Biochemist: The target is a response regulatory domain-containing protein from Elusimicrobiota: MKKRILIVEDEASIIDLLTLVLTREGYEVFSCQTGRDAIATIKKVHPHLVILDVMLPGLDGASIVKIMSEDETLSSIPVIITSALVESEKLFSTHPQVKAFCSKPFVLTDFVAKAKQALGD

The starting nanobody, numbered sequentially like the target, is: EVQLQASGGGLVQAGGSLRLSCAASGRTFDISVMAWFRQAPGKEREFVTAILWSSDYTSYTDSVKGRFTISRDNAKNTVYLEMNSLKPEDTAVYYCATLIRDRDDNTIIRGPGLYWGQGTQVTVSS

Predicted starting complex, target first:
Amino acid sequence: MKKRILIVEDEASIIDLLTLVLTREGYEVFSCQTGRDAIATIKKVHPHLVILDVMLPGLDGASIVKIMSEDETLSSIPVIITSALVESEKLFSTHPQVKAFCSKPFVLTDFVAKAKQALGD
Amino acid sequence: EVQLQASGGGLVQAGGSLRLSCAASGRTFDISVMAWFRQAPGKEREFVTAILWSSDYTSYTDSVKGRFTISRDNAKNTVYLEMNSLKPEDTAVYYCATLIRDRDDNTIIRGPGLYWGQGTQVTVSS
């Protein structure tokens, strides 16, 4: 059974790049391009990992993590935060669901390693 | 609908160079990323490099940085891999790949599979 990864990211090219490398690792990859749809999409997909951009149209990544942490059905799902803004790491540094912070632009091999670690692979 | 043809492999001495090509045909309109992977004997297929179709954005695995260069020719629907300073560890079958999405009208984009070309063998002798 493949583990499921949800990418919440508004840039299609970043989604495609991450989907390409994560699918090769044996994961089933889903994506969502707005923060507004993120929570409903998480509930529909039941992902084992959420990769979450901080700056999203609709609902930002910090708000999404907060909503996830307050919902007992979602609070155990690990999250990797992505951001072009290094200082946003401090917003998440003590949050138990956030397993890694990846600044843009990515080193794809480092990103894959962090995803595997978050999934216990 | 999309077909990928990788070519340009061969036998080369350590320190040598090769240039691989991957030509896409069929329904190429939706190409957004092209990548090279490689599979050495007894190992799993691993990521080498990728290029975005509409920008200069590239990504490389650490072991090939500075030695390999990916480039594209959109008019020919072709990507190239220029491999310099080759090492015996680069010996592998090299595969090109692209991602094709099933299009639908919802906000959930299921990431289907990678589409693979047939591989081309690169052998680097010591």

Structural biologist: All structures and binding effects here are computed estimates, untested by experiment.

Biochemist: The binder's Leu114, in CDR3, rests against target Leu20, Thr23 and Arg24. Does L114D cost us predicted binding?

Structural biologist: Yes, a great deal. The variant has no reliable modeled pose. Aspartate probably cannot replace leucine's nonpolar contact with this helix, even with an arginine nearby.

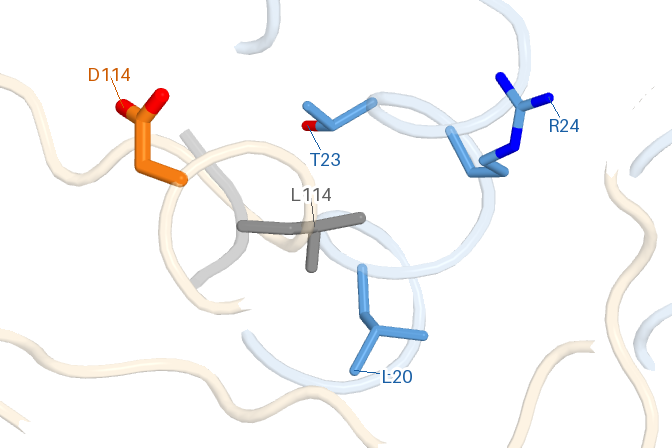
L114D, overlaid on the earlier pose, near target Leu20, Thr23 and Arg24, with the old side chain gray, the new one orange and target residues blue. The close-ups each come from a single predicted structure, whose polar contacts are dashed; some don't hold up in repeat predictions, and the text doesn't count them.

Biochemist: Gly111 in CDR3 makes a backbone hydrogen bond with target Val29. Is predicted binding diminished with G111I?

Structural biologist: No, it is about the same. Isoleucine keeps that bond and reaches target Thr19, apparently to little benefit. The starting design remains our reference, the best so far.

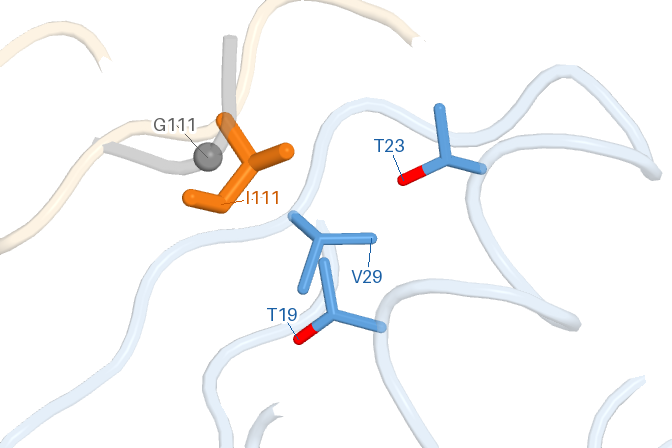
G111I with target Thr19, Thr23 and Val29.

Biochemist: Is predicted binding gained or reduced with G111P, at that same glycine?

Structural biologist: Gained, so this becomes the reference. Proline gives up the hydrogen bond but lies against target Glu28, Val29 and Phe30. The binder's Pro112 gains contact with target Thr19, while its Arg110 loses a salt bridge to Glu28. The ring may stiffen the loop in a shape that suits this strand.

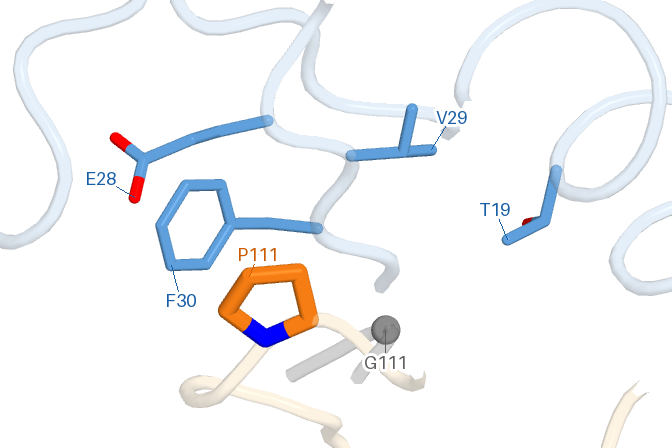
G111P with target Thr19, Glu28, Val29 and Phe30.

Biochemist: Ala50 in CDR2 only grazes target Leu17. Does A50K carry a predicted cost?

Structural biologist: Yes, a large one, and no convincing pose emerges. A long, charged side chain probably has too little room beside the target's leucines.

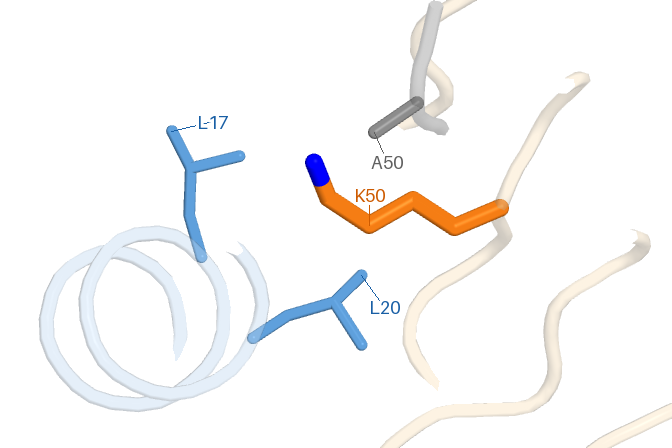
A50K with target Leu17 and Leu20.

Biochemist: Ser59, also in CDR2, contacts target Leu108. Is modeled binding diminished with S59T?

Structural biologist: No, it is essentially undiminished. Threonine only brushes Leu108, and contacts shift a little elsewhere. The extra methyl seems tolerated but unhelpful, so serine stays.

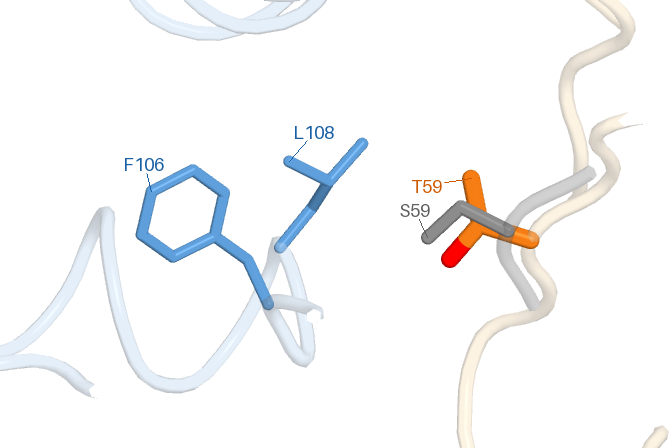
S59T with target Phe106 and Leu108.

Biochemist: Back at Leu114, against target Leu20, Thr23 and Arg24, is predicted binding gained or reduced with L114Q?

Structural biologist: Sharply reduced, with no dependable pose. Glutamine is neutral, so charge alone cannot explain the aspartate result. Losing the hydrophobic side chain is the likelier common cause.

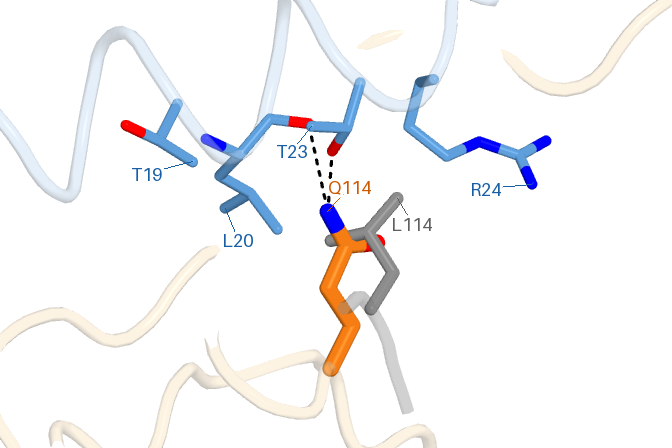
L114Q with target Thr19, Leu20, Thr23 and Arg24.

Biochemist: In the reference, CDR3's Ile108 pairs its backbone with target Ser31. Does I108T cost anything in the prediction?

Structural biologist: No, it gains binding and becomes the reference. Threonine keeps the backbone pairing and adds another hydrogen bond to Ser31. It is branched like isoleucine, and its hydroxyl plausibly suits this polar spot on the strand.

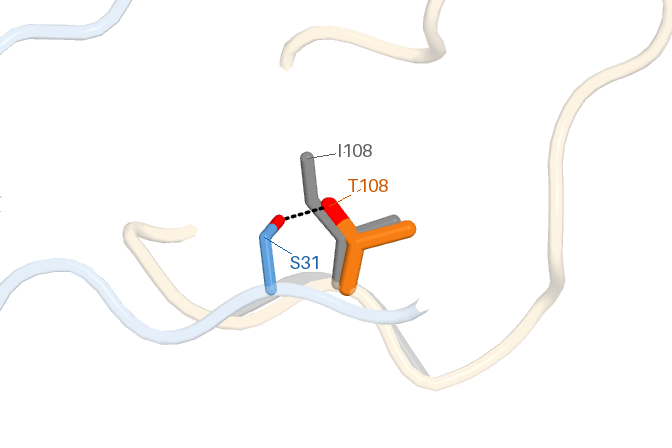
I108T with target Ser31.

Biochemist: Leu99 in CDR3 sits against target Asp16 and Thr19. Is predicted binding diminished with L99H?

Structural biologist: Yes, diminished. Histidine keeps both contacts, reaches target Leu20 and hydrogen-bonds to Asp16's backbone, so the contacts alone don't explain it. Perhaps burying a polar ring costs more than that bond repays.

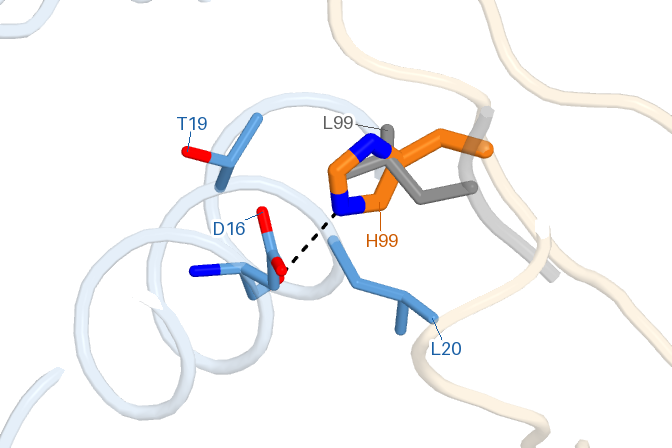
L99H with target Asp16, Thr19 and Leu20.

Biochemist: Thr107 in CDR3 lightly touches target Ser31, Cys32, Asp37 and Thr41. Is modeled binding gained or reduced with T107E?

Structural biologist: Reduced. Glutamate finds no stable partner, and the binder's Asn106 and Thr108 lose their backbone bonds to target Gln33 and Ser31. Repulsion from Asp37 might be unsettling this stretch of loop.

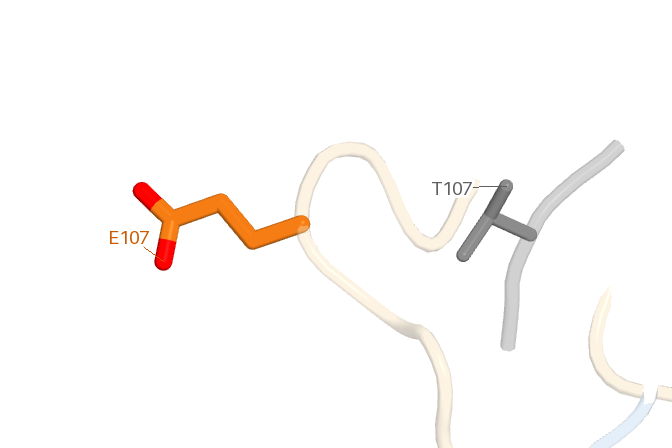
T107E, with the earlier binder overlaid on the new pose and no target residue near enough to draw.

Biochemist: Does L114E, replacing the leucine on target Leu20, Thr23 and Arg24, cost us predicted binding?

Structural biologist: Yes, binding is lost, though less severely than with aspartate or glutamine. Glutamate just skims Thr23 and forms no salt bridge with Arg24, while the binder's Val33 and Ala35 lose contact with Leu20. Again, nonpolar packing seems to matter here.

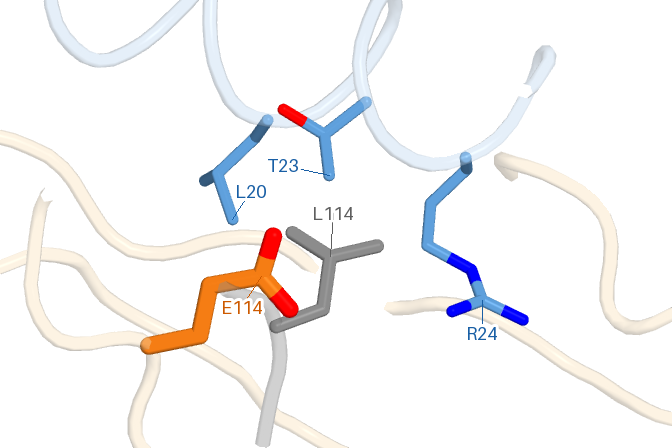
L114E with target Leu20, Thr23 and Arg24.

Biochemist: Pro111 now lies against target Glu28 and Phe30. Is predicted binding diminished by the reversal, P111G?

Structural biologist: Yes, diminished. Glycine regains its bond to target Val29, but the binder's Asn106 and Thr108 lose their backbone pairing. That fits the idea that proline holds the wider loop in place.

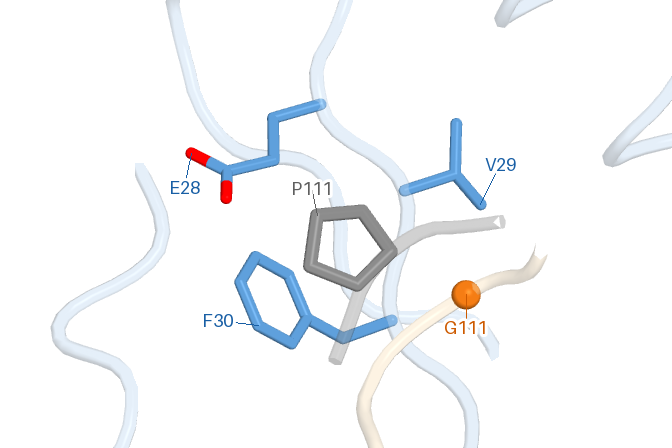
P111G with target Glu28, Val29 and Phe30.

Biochemist: And with P111L at that proline, is predicted binding gained or reduced?

Structural biologist: Greatly reduced. Leucine hardly reaches target Glu28 and Val29. The same backbone pairing goes, as does Thr108's additional bond to target Ser31. Proline's advantage probably lies in its shape more than its hydrophobicity, though it is unclear why isoleucine was tolerated in the starting design.

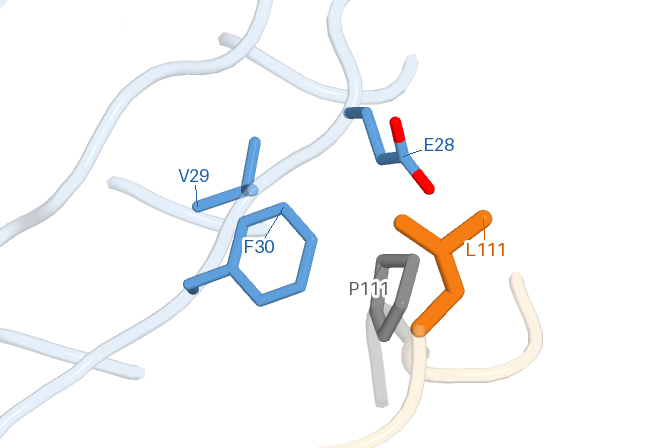
P111L with target Glu28, Val29 and Phe30.

Biochemist: Returning to Leu99, on target Asp16 and Thr19, does L99I cost us anything in the model?

Structural biologist: No, it gains binding, and we carry it forward as the reference. Isoleucine keeps both contacts and adds target Leu20 and Thr23. Branching nearer the backbone seems to fit it along the helix, without histidine's polarity.

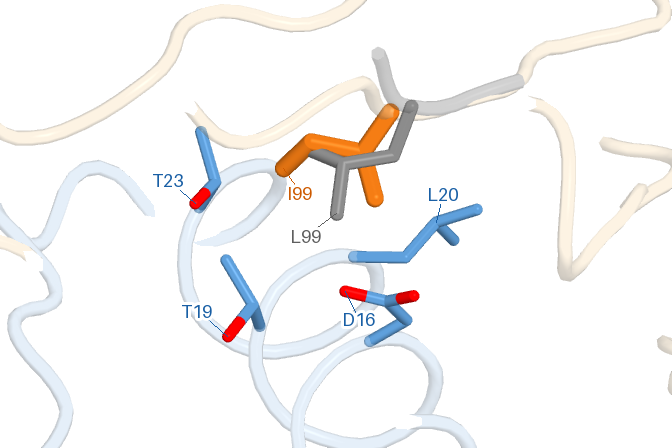
L99I with target Asp16, Thr19, Leu20 and Thr23.

Biochemist: Val33 in CDR1 nestles against target Asp16, Leu17 and Leu20. Is predicted binding diminished with V33N?

Structural biologist: Yes, severely, and the pose becomes uncertain. Asparagine is similar in size, so the likely problem is a polar amide facing two leucines.

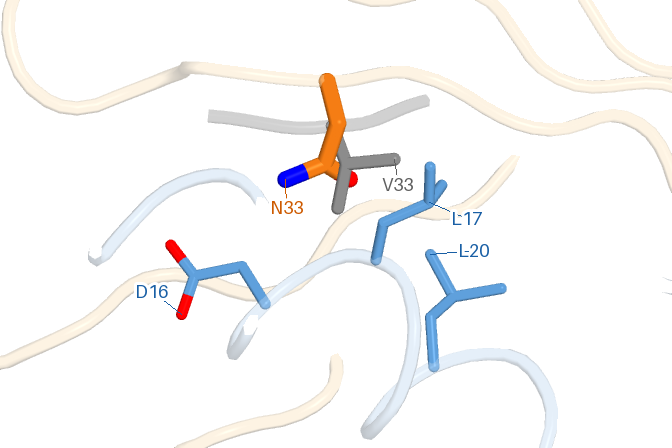
V33N with target Asp16, Leu17 and Leu20.

Biochemist: The binder's Ala50 now grazes both Leu17 and Leu108 of the target. Is modeled binding gained or reduced with A50F?

Structural biologist: Greatly reduced, without a trustworthy pose. Phenylalanine is hydrophobic yet fares poorly like lysine, which points to bulk as the problem.

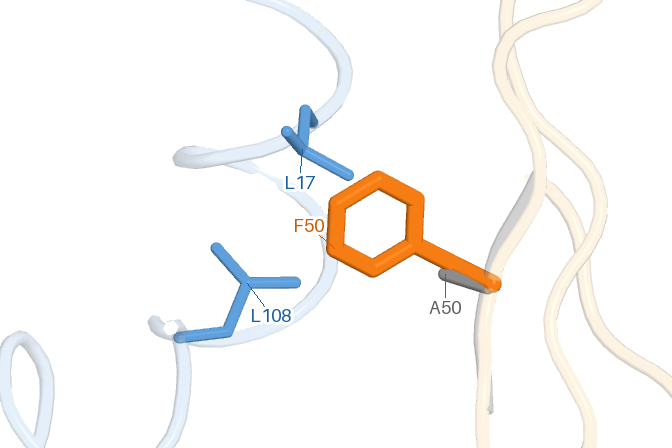
A50F, overlaid on the earlier pose, with target Leu17 and Leu108.

Biochemist: Does A50L, at the same alanine, cost us predicted binding?

Structural biologist: Yes, heavily. Leucine does contact both target leucines, but the binder's Val33 loses Leu17, and its Phe47 loses target Val21 and Leu108. A larger residue seems to prop the surfaces apart at its neighbors' expense.

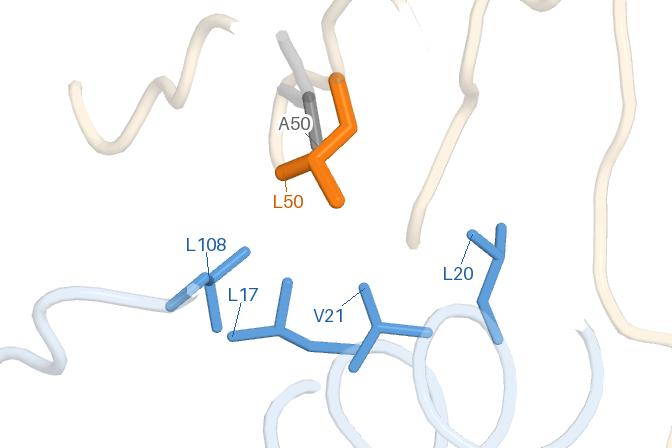
A50L with target Leu17, Leu20, Val21 and Leu108.

Biochemist: Ile109 in CDR3 makes only glancing contact with target Phe30 and Lys44. Is predicted binding diminished with I109F?

Structural biologist: No, it holds about level. The ring settles against target Lys44 and Val45, while the binder's Ile99 loses target Thr23. Gains and losses may cancel, and the reference stands.

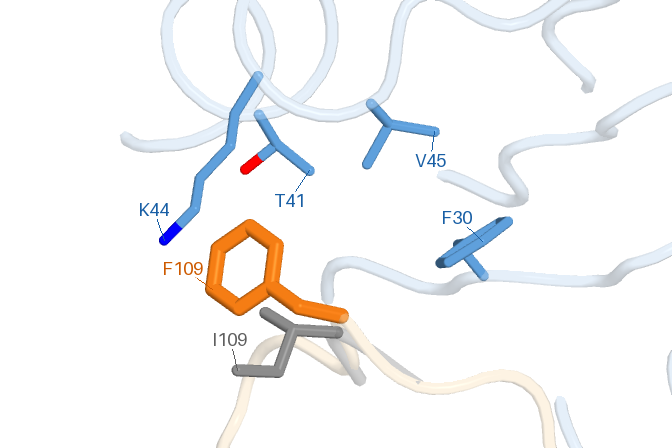
I109F with target Phe30, Thr41, Lys44 and Val45.

Biochemist: Which design comes out best overall?

Structural biologist: The one carrying G111P, I108T and L99I. It has a confidently modeled interface and is predicted to bind far better than the start: EVQLQASGGGLVQAGGSLRLSCAASGRTFDISVMAWFRQAPGKEREFVTAILWSSDYTSYTDSVKGRFTISRDNAKNTVYLEMNSLKPEDTAVYYCATIIRDRDDNTTIRPPGLYWGQGTQVTVSS

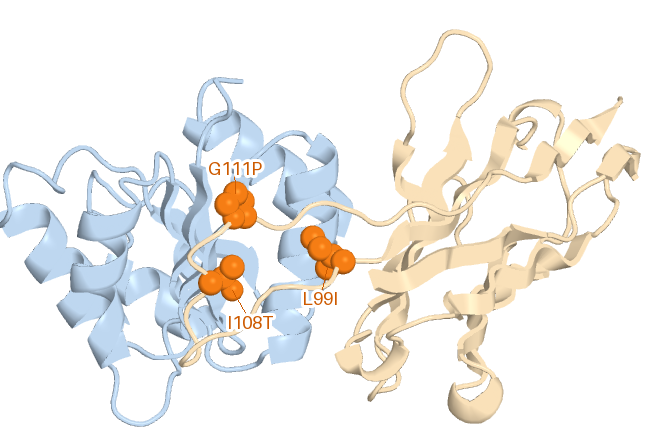
The final complex, with the target pale blue, the binder pale orange and side chains that differ from the start as orange spheres.

Biochemist: So what does this target want from a binder?

Structural biologist: The predictions favor well-fitted nonpolar side chains along the target helix bearing Leu17, Leu20 and Thr23. On the binder, that means valine at 33, isoleucine at 99 and leucine at 114, with a small alanine at 50 leaving them room.

Around them, the binder's Phe37, Phe47 and Trp116 cover target Leu20, Val21, Arg24 and Leu108, and its Arg101 and Arg103 form salt bridges with target Asp16. These residues are never varied, so their importance is inferred from contacts alone.

Along the target stretch from Glu28 to Gln33, the predictions favor a CDR3 shaped by proline at 111, with threonine at 108 bonding to target Ser31 and the backbone pairing of Asn106 and Thr108 intact. Binder positions 59 and 109 tolerate the replacements tried. The models argue against polar residues at 33, 99 and 114, bulk at 50, glutamate at 107, and giving up Pro111, even for a recovered hydrogen bond.